Interviewer: On one helix of the protoglobin from Bradyrhizobium sits a glutamate with an arginine about a turn away on either side. A nanobody is modelled against this largely helical site.

The target sequence: MSPDWNAIRLDLLGVDEAMRATLREMRPFFARVLPDILARFYDKVRQYDPSCGIPGEDAMQDAIRMQLQHWNLIGGGEFGLAYISSIARFCELNQRAGVAPQWYIGCRLMFVADQLIRAVETEVQVPDGVTAAQAARDKKAEMVKAIAKANMLDTEYMVAHCLGANREARNDSVTDAGDRFRASITLLMNASSEPERSGRAVA

The starting nanobody: QVQLVESGGGLVQAGGSLRLSCAASGFTVNIYIIYWYRQAPGKEREWVAAIASLFGLIEYADSVKGRFTISRDNAKNTVYLQMNSLKPEDTAVYYCYVEKGREYWGQGTQVTVSA

Structure prediction before any mutation:
């Protein structure tokens, strides 16, 4: 029997029950902050490339709703078939729309992760009192770790799906697309300590 | 040109076994999530099992867990459903399914489990 690679990935990332519980606790936080974060992402996409086939307002709202549903699955702490189906569906829709993976995977994930982390800093208050303040800081650190782990898992699965599907699509030469995308992810990881420019985001 | 062709159905007595095959063309079974569904007469189509090889995930519906095993053969671009300890309640038309830009279904293969 082949190894349960999904379980192995979750173990390697340290997605244990405590982390899953943290994600479940964060579900209301995600629901509260993500609508604005996603709307601002699409505003940046329109700003950088107003002619790139950006969907109309209704299609944009549907894309936001789909991503909110995806983050609700993440907030369930269960990274099984429903989660993986959501990844595959999102990738297929963007591919059908002609959106390059650099935009719907790399730029979107970079922006969302950064904005969620900033939202933890501004939305979770640190009370007076030494003990209570430390507990709040520890909670904020756990929330940031949860965001980072969820973003890494999303990235792994989206890249894996998009490399495979992109190689089959033949509309673009399928030579180094995956290598270029992995190089972009490497740049994202390095740029976490420096300002990141938002590139040609189109989804 | 995406096609899914199921085979291996038939009549079997309760407690018996069958192995269904889903031969795929126009896409690679190792990359896409392949689902098995079934539909009994007068009932809605229900999910049975899925293999997401690229993500290292195999899942089963509770009603078949422990009795059915999904697997693949990449060289033949084929997904299998090994069905053991069959019950009359497993009687249905079995379909394989993939989403690749749109929904693709096979024609189905009939499985009949007699008491």
């Amino acid at each position: 029997m082949s190894p349960d690679w999904n379980a192995i990935r979750l173990d390697l990332l340290g997605v244990d029950e405590a982390m899953r519980a943290t994600l479940r606790e964060m579900r209301p936080f995600f629901a509260r902050v993500l609508p604005d974060i996603l709307a601002r992402f699409y505003d940046k996409v329109r700003q950088y490339d107003p002619s790139c086939g950006i969907p109309g307002e209704d299609a944009m709202q549907d894309a936001i709703r789909m991503q909110l549903q995806h983050w609700n699955l993440i907030g369930g702490g269960e990274f099984g078939l429903a989660y993986i189906s959501s990844i595959a569906r999102f990738c297929e829709l963007n591919q059908r729309a002609g959106v390059a993976p650099q935009w719907y995977i790399g730029c979107r994930l970079m922006f969302v992760a950064d904005q969620l982390i900033r939202a933890v800093e501004t939305e979770v208050q640190v009370p007076d009192g030494v003990t209570a303040a430390q507990a709040a800081r520890d909670k904020k650190a756990e929330m940031v770790k949860a965001i980072a782990k969820a973003n890494m898992l999303d990235t792994e699965y989206m890249v894996a799906h998009c490399l495979g599907a992109n190689r089959e699509a033949r509309n673009d030469s399928v030579t180094d697309a995956g290598d270029r995308f992995r190089a972009s992810i490497t740049l994202l990881m390095n740029a976490s300590s420096e300002p990141e420019r938002s590139g040609r985001a189109v989804a | 040109q995406v096609q899914l062709v199921e085979s291996g159905g038939g009549l079997v007595q309760a407690g018996g076994s069958l192995r269904l095959s889903c031969a795929a063309s126009g896409f690679t079974v190792n990359i896409y999530i392949i689902y098995w569904y079934r539909q009994a007469p007068g009932k809605e189509r229900e999910w049975v099992a899925a293999i997401a090889s690229l993500f290292g995930l195999i899942e089963y519906a509770d009603s078949v867990k422990g009795r059915f095993t999904i697997s693949r053969d990449n060289a033949k671009n084929t997904v299998y459903l090994q069905m053991n300890s069959l019950k009359p309640e497993d009687t249905a038309v079995y379909y394989c399914y993939v989403e690749k830009g749109r929904e693709y279904w096979g024609q189905g293969t009939q499985v009949t489990v007699s008491a």

Numbering is sequential along each chain, with no antibody scheme. How does the nanobody sit?

Designer: Every structure and outcome here is a computed view of the interface, not a measurement. That glutamate is the target's E92, between R89 and R96, and it meets CDR3. CDR2 covers the target's L81, I84 and Y157, while CDR1 reaches S85, G164 and E168. Each variant is compared with the working design, the best so far.

Interviewer: What happens with I33V/G101R?

Designer: The binder's I33, in CDR1, rests on the target's I84, and G101, in CDR3, hydrogen-bonds through its backbone to E92 and R96. Predicted affinity falls, and no reliable pose emerges. Valine may leave a gap, or arginine may strain a loop that needs glycine, but the two effects can't be separated.

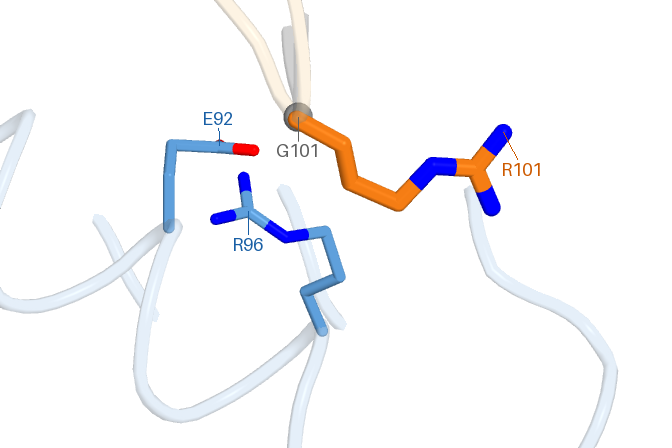
G101R is laid onto the earlier pose beside E92 and R96, with the old side chain gray, the new one orange and target residues blue. Dashes in these pictures mark polar contacts in a single prediction; the text goes by what most predictions agree on, which may be fewer bonds.

Interviewer: And K100Q, also in CDR3?

Designer: The lysine only grazes the target's E92 and E168. The calculation disfavors the edit and can't place the binder with confidence. Even with little direct contact, a positive charge may be useful near two carboxylates.

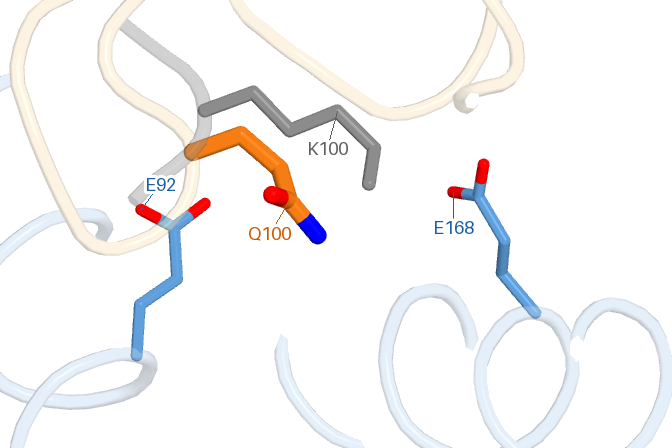
K100Q is shown with the target's E92 and E168.

Interviewer: What about L54W/E59Y, in CDR2?

Designer: L54 lies against the target's A160, while E59 touches L81 and hydrogen-bonds to its backbone. The pair is predicted to destabilize the complex, and the pose becomes uncertain. Either ring could be too bulky, and tyrosine may be unable to replace the carboxylate's hydrogen bond.

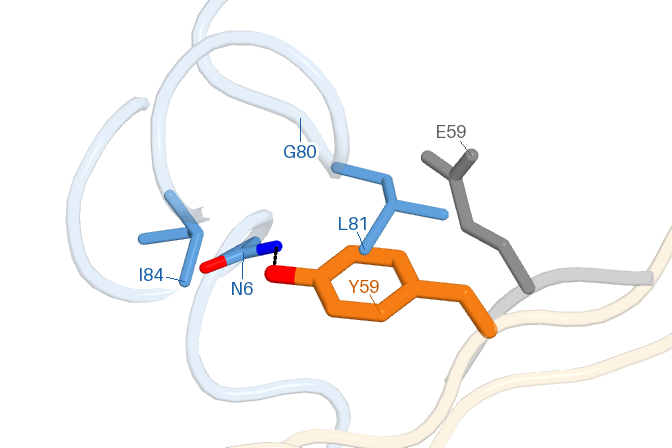
E59Y is shown with the target's N6, G80, L81 and I84.

Interviewer: How does F55E fare?

Designer: This CDR2 phenylalanine contacts the target's I84 and Y157, and its backbone hydrogen-bonds to R9. Predicted affinity drops, with no dependable pose to inspect. Plausibly, a carboxylate is costly to strip of water against those hydrophobic side chains.

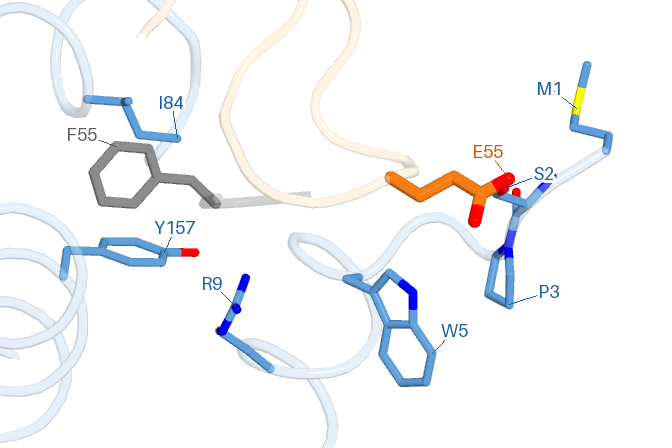
F55E is laid onto the earlier pose near the target's W5, R9, I84 and Y157.

Interviewer: And F55Q?

Designer: It replaces the same ring on I84 and Y157, and predicted affinity is about level, so the starting sequence remains the working design. Glutamine keeps those contacts and the backbone bond to R9, while the binder's Y32 gains contacts with E92 and H161. Since glutamine is shaped like glutamate, charge was probably the trouble with F55E.

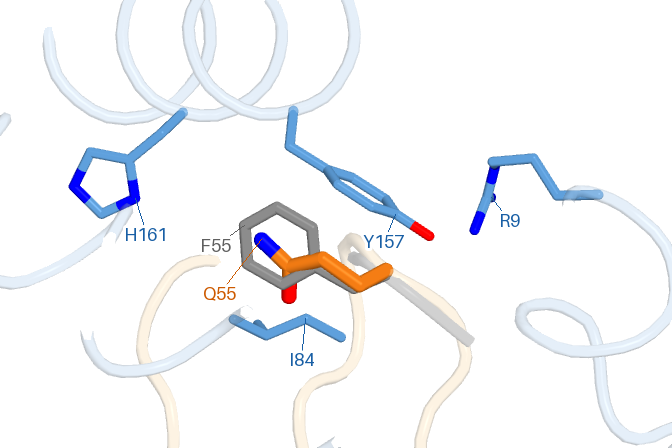
F55Q is shown with the target's R9, I84, Y157 and H161.

Interviewer: What does E99M do in CDR3?

Designer: The binder's E99 makes only glancing contact with the target's R89 and E92. Predicted affinity rises sharply, and this becomes the working design. Methionine nestles against R89, E92 and L93. Elsewhere, the binder's Y32 settles on E92 and H161, and its E103 forms a salt bridge with R89. The likely benefit is twofold: a negative charge leaves the neighborhood of E92, and a flexible nonpolar chain covers the helix surface.

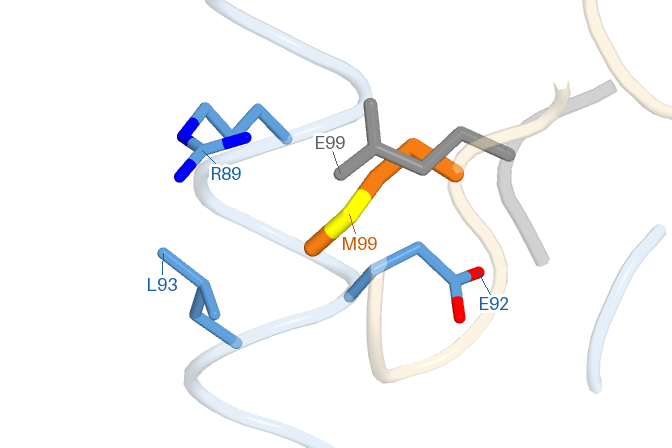
E99M is shown with the target's R89, E92 and L93.

Interviewer: How about T28S/Y32R, in CDR1?

Designer: T28 touches the target's E168, hydrogen-bonding through both backbone and side chain, and Y32 lies against E92, H161 and E168. The calculation favors the pair, and both edits join the working design. S28 keeps the backbone bond but loses the side-chain one, and R32 forms salt bridges with E92 and E168, though M99 loses contact with R89. A positive charge between two acids is an appealing explanation, but arginine's share isn't isolated.

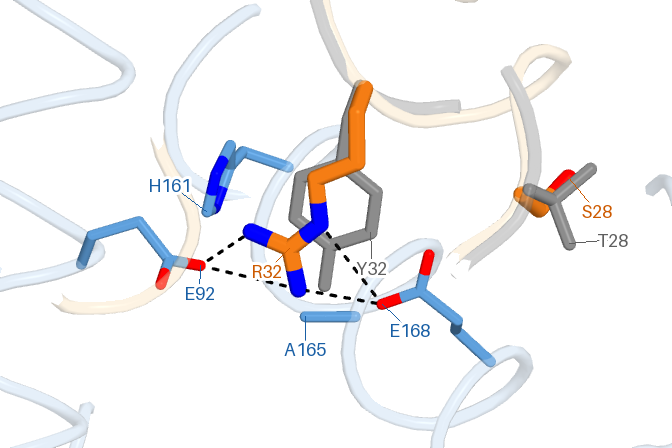
Y32R and T28S are shown with the target's E92, H161, A165 and E168.

Interviewer: Next door, what about I31R?

Designer: I31 now rests on the target's G164 and E168. The edit is predicted to destabilize the complex. Arginine finds no lasting partner, and the binder's K100 loses a salt bridge it makes with E168 in the working design, although F55 gains a backbone bond to N6. Glycine leaves the helix surface exposed, which may suit a compact nonpolar side chain better.

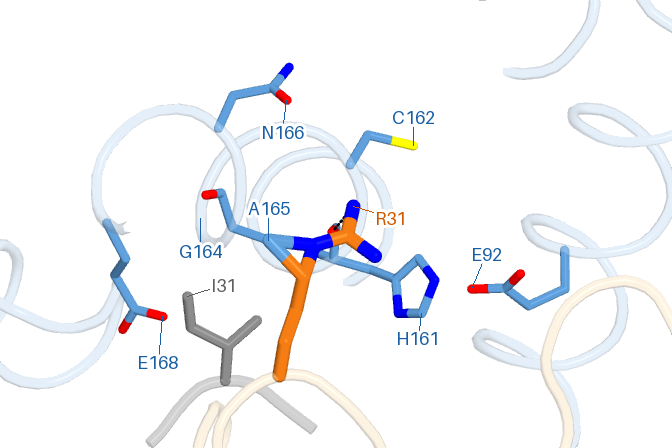
I31R is shown near the target's E92, H161, G164, A165 and E168.

Interviewer: What does F55W bring?

Designer: Here F55 contacts the target's I84, Y157 and H161, with its backbone bonded to R9. The calculation is essentially indifferent, so phenylalanine stays. Tryptophan preserves all of that and adds a hydrogen bond to the backbone of Y157. The position seems to accept quite different neutral side chains.

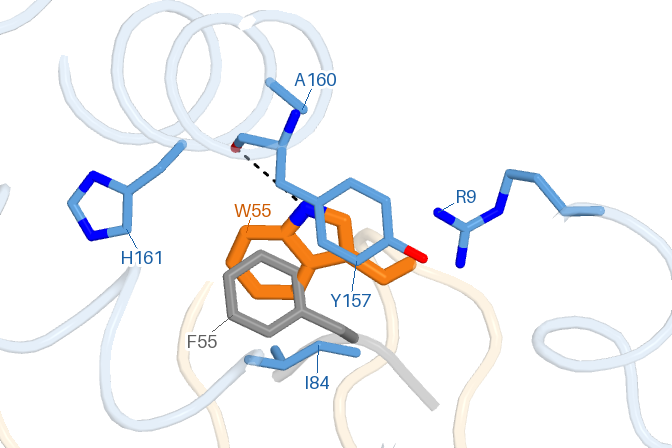
F55W is shown with the target's R9, I84, Y157, A160 and H161.

Interviewer: And I31H?

Designer: Again the isoleucine on G164 and E168 is replaced. Predicted affinity falls. Histidine keeps both contacts and reaches the target's R167, but as with arginine, K100 loses its bridge to E168 while F55 bonds to N6. Both polar replacements may shift the binder unhelpfully, despite histidine's wider reach.

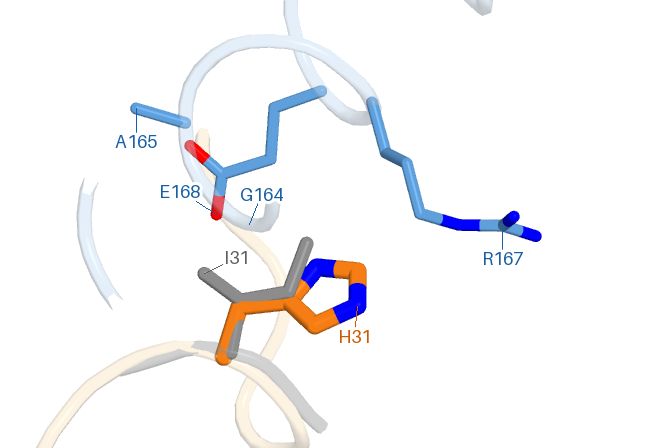
I31H is shown with the target's G164, A165, R167 and E168.

Interviewer: What happens with A52V, in CDR2?

Designer: The alanine has no consistent contact with the target. The edit is predicted to stabilize the complex and is carried forward. Valine reaches the target's I84, and the binder's L54 gains contacts with Y157 and A160. Some CDR1 packing shifts toward E92 and away from E168 and L81. The added methyl groups probably fill spare room beside a hydrophobic residue.

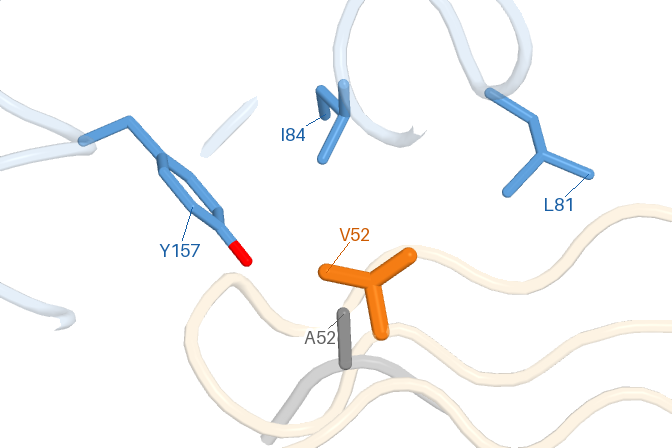
A52V is shown with the target's L81, I84 and Y157.

Interviewer: What about K100N?

Designer: In the current working design, the lysine just brushes the target's E92 and E168. Predicted affinity falls steeply. Asparagine only skims E92, and although some contacts form elsewhere, the binder's V52 leaves I84 and L54 leaves Y157. Both amides tried here remove the positive charge, which suggests that it matters more than the slight contact implies.

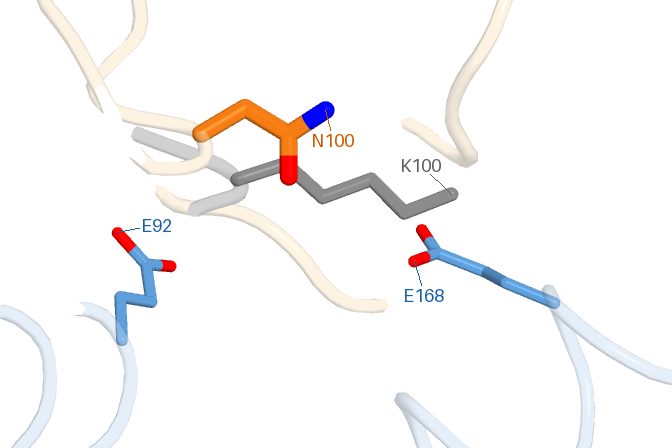
K100N is shown with the target's E92 and E168.

Interviewer: And Y35R, in CDR1?

Designer: Y35 hydrogen-bonds to the target's S85. This variant is strongly disfavored by the calculation. Arginine still bonds to S85, so that contact doesn't explain the result. The binder's L54 loses Y157 and A160, and R32 loses its packing on E92, which hints that swapping a rigid ring for a flexible, charged chain disturbs the wider fit.

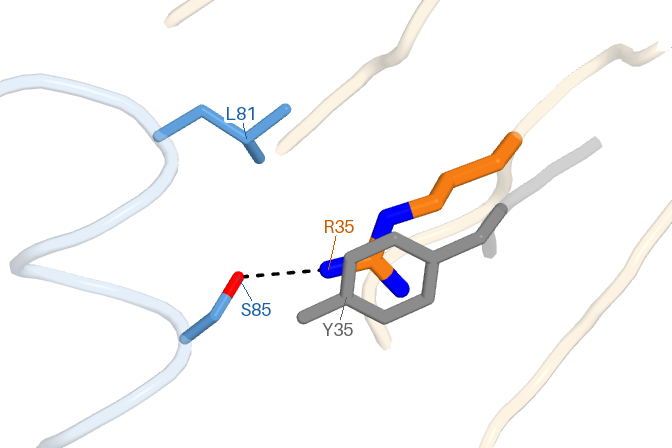
Y35R is shown with the target's L81 and S85.

Interviewer: How does R32D/R102E come out?

Designer: The binder's R32 lies on E92 and forms salt bridges with E92 and E168, while R102, in CDR3, sits near the like charge of the target's R96. The pair is predicted to destabilize the complex severely. E102 gains a salt bridge with R96, and K100 one with E92, but D32 faces both glutamates and M99 loses contact with E92. Repulsion at position 32 probably outweighs the gains, though E102 is untested alone.

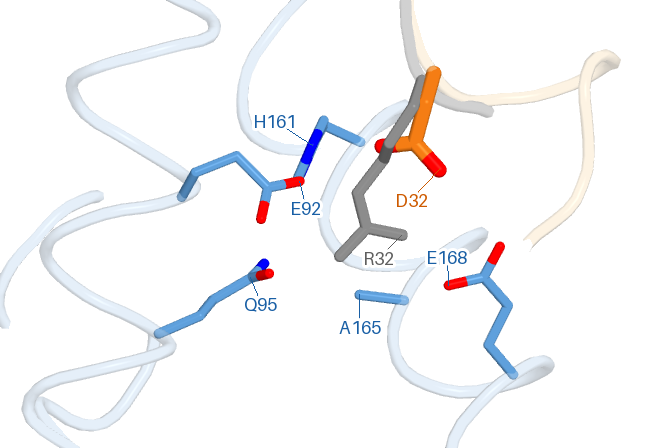
R32D is shown with the target's E92, Q95, H161, A165 and E168.

Interviewer: What about S28Y/R32I?

Designer: S28 touches the target's E168 and bonds to it through the backbone, and R32 bridges E92 and E168. Predicted affinity drops a long way. Y28 keeps the backbone bond and reaches N171, and K100 pairs with E168, but I32 hardly meets E92, H161 or E168. Losing arginine's salt bridges is the likelier cause, although tyrosine may contribute.

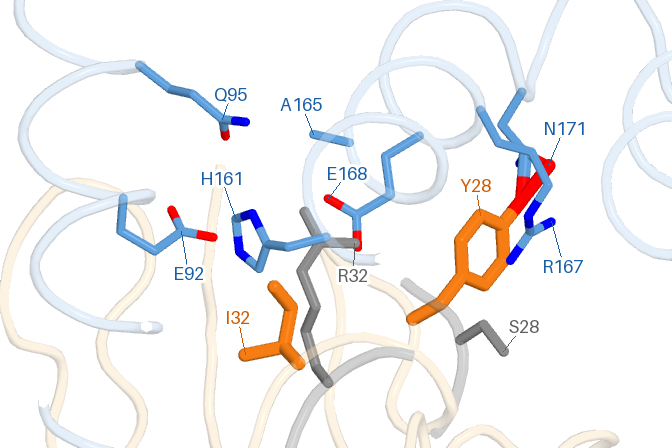
R32I and S28Y are shown near the target's E92, H161, E168 and N171.

Interviewer: And A50V/L57H, in CDR2?

Designer: A50 sits against the target's L81, and L57 against G80. The calculation heavily disfavors the pair and gives no trustworthy pose. Valine could crowd L81, or histidine could fit poorly against the glycine, and the result can't distinguish them.

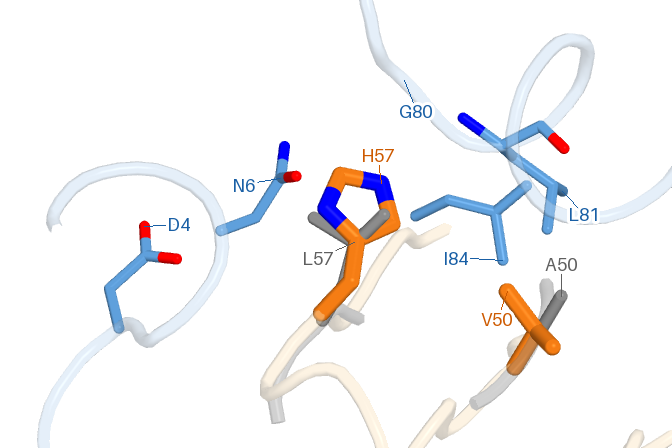
L57H and A50V are shown with the target's D4, N6, G80, L81 and I84.

Interviewer: Which design comes out best overall?

Designer: The one carrying T28S/Y32R/A52V/E99M. Its predicted affinity is far above the start's, and its modelled interface is confident.

Its sequence: QVQLVESGGGLVQAGGSLRLSCAASGFSVNIRIIYWYRQAPGKEREWVAAIVSLFGLIEYADSVKGRFTISRDNAKNTVYLQMNSLKPEDTAVYYCYVMKGREYWGQGTQVTVSA

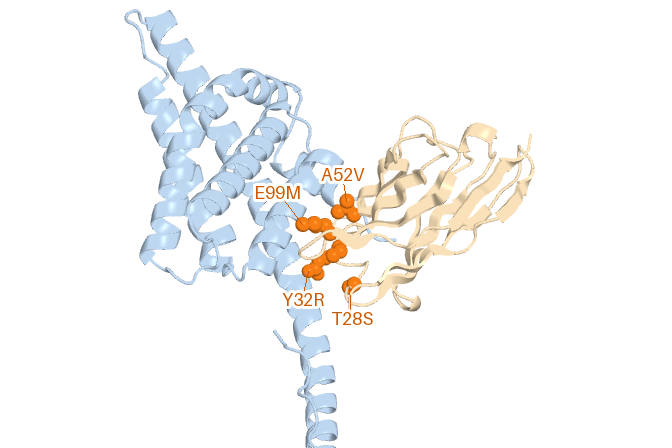
The final complex has the target in pale blue and the binder in pale orange, with side chains that differ from the start as orange spheres.

Interviewer: So what does this target want from a binder?

Designer: Around the target's E92 and E168, the predictions favor positive charge, supplied by the binder's R32 and K100, with backbone hydrogen bonds from S28 and G101. They favor nonpolar side chains on the neighboring surfaces: M99 on R89, E92 and L93, V52 on I84, and I31 on G164. The binder's W47, A50 and E59 surround L81, L54 covers Y157 and A160, and Y35 is preferred to arginine at S85. Position 55 accepts the neutral residues tried, aromatic or not.

The predictions argue against glutamate at binder positions 55 and 99, arginine or histidine at 31, and amides at 100. On the weaker evidence of paired edits, they also discourage giving up R32, replacing G101 or enlarging the CDR2 residues that face L81 and A160.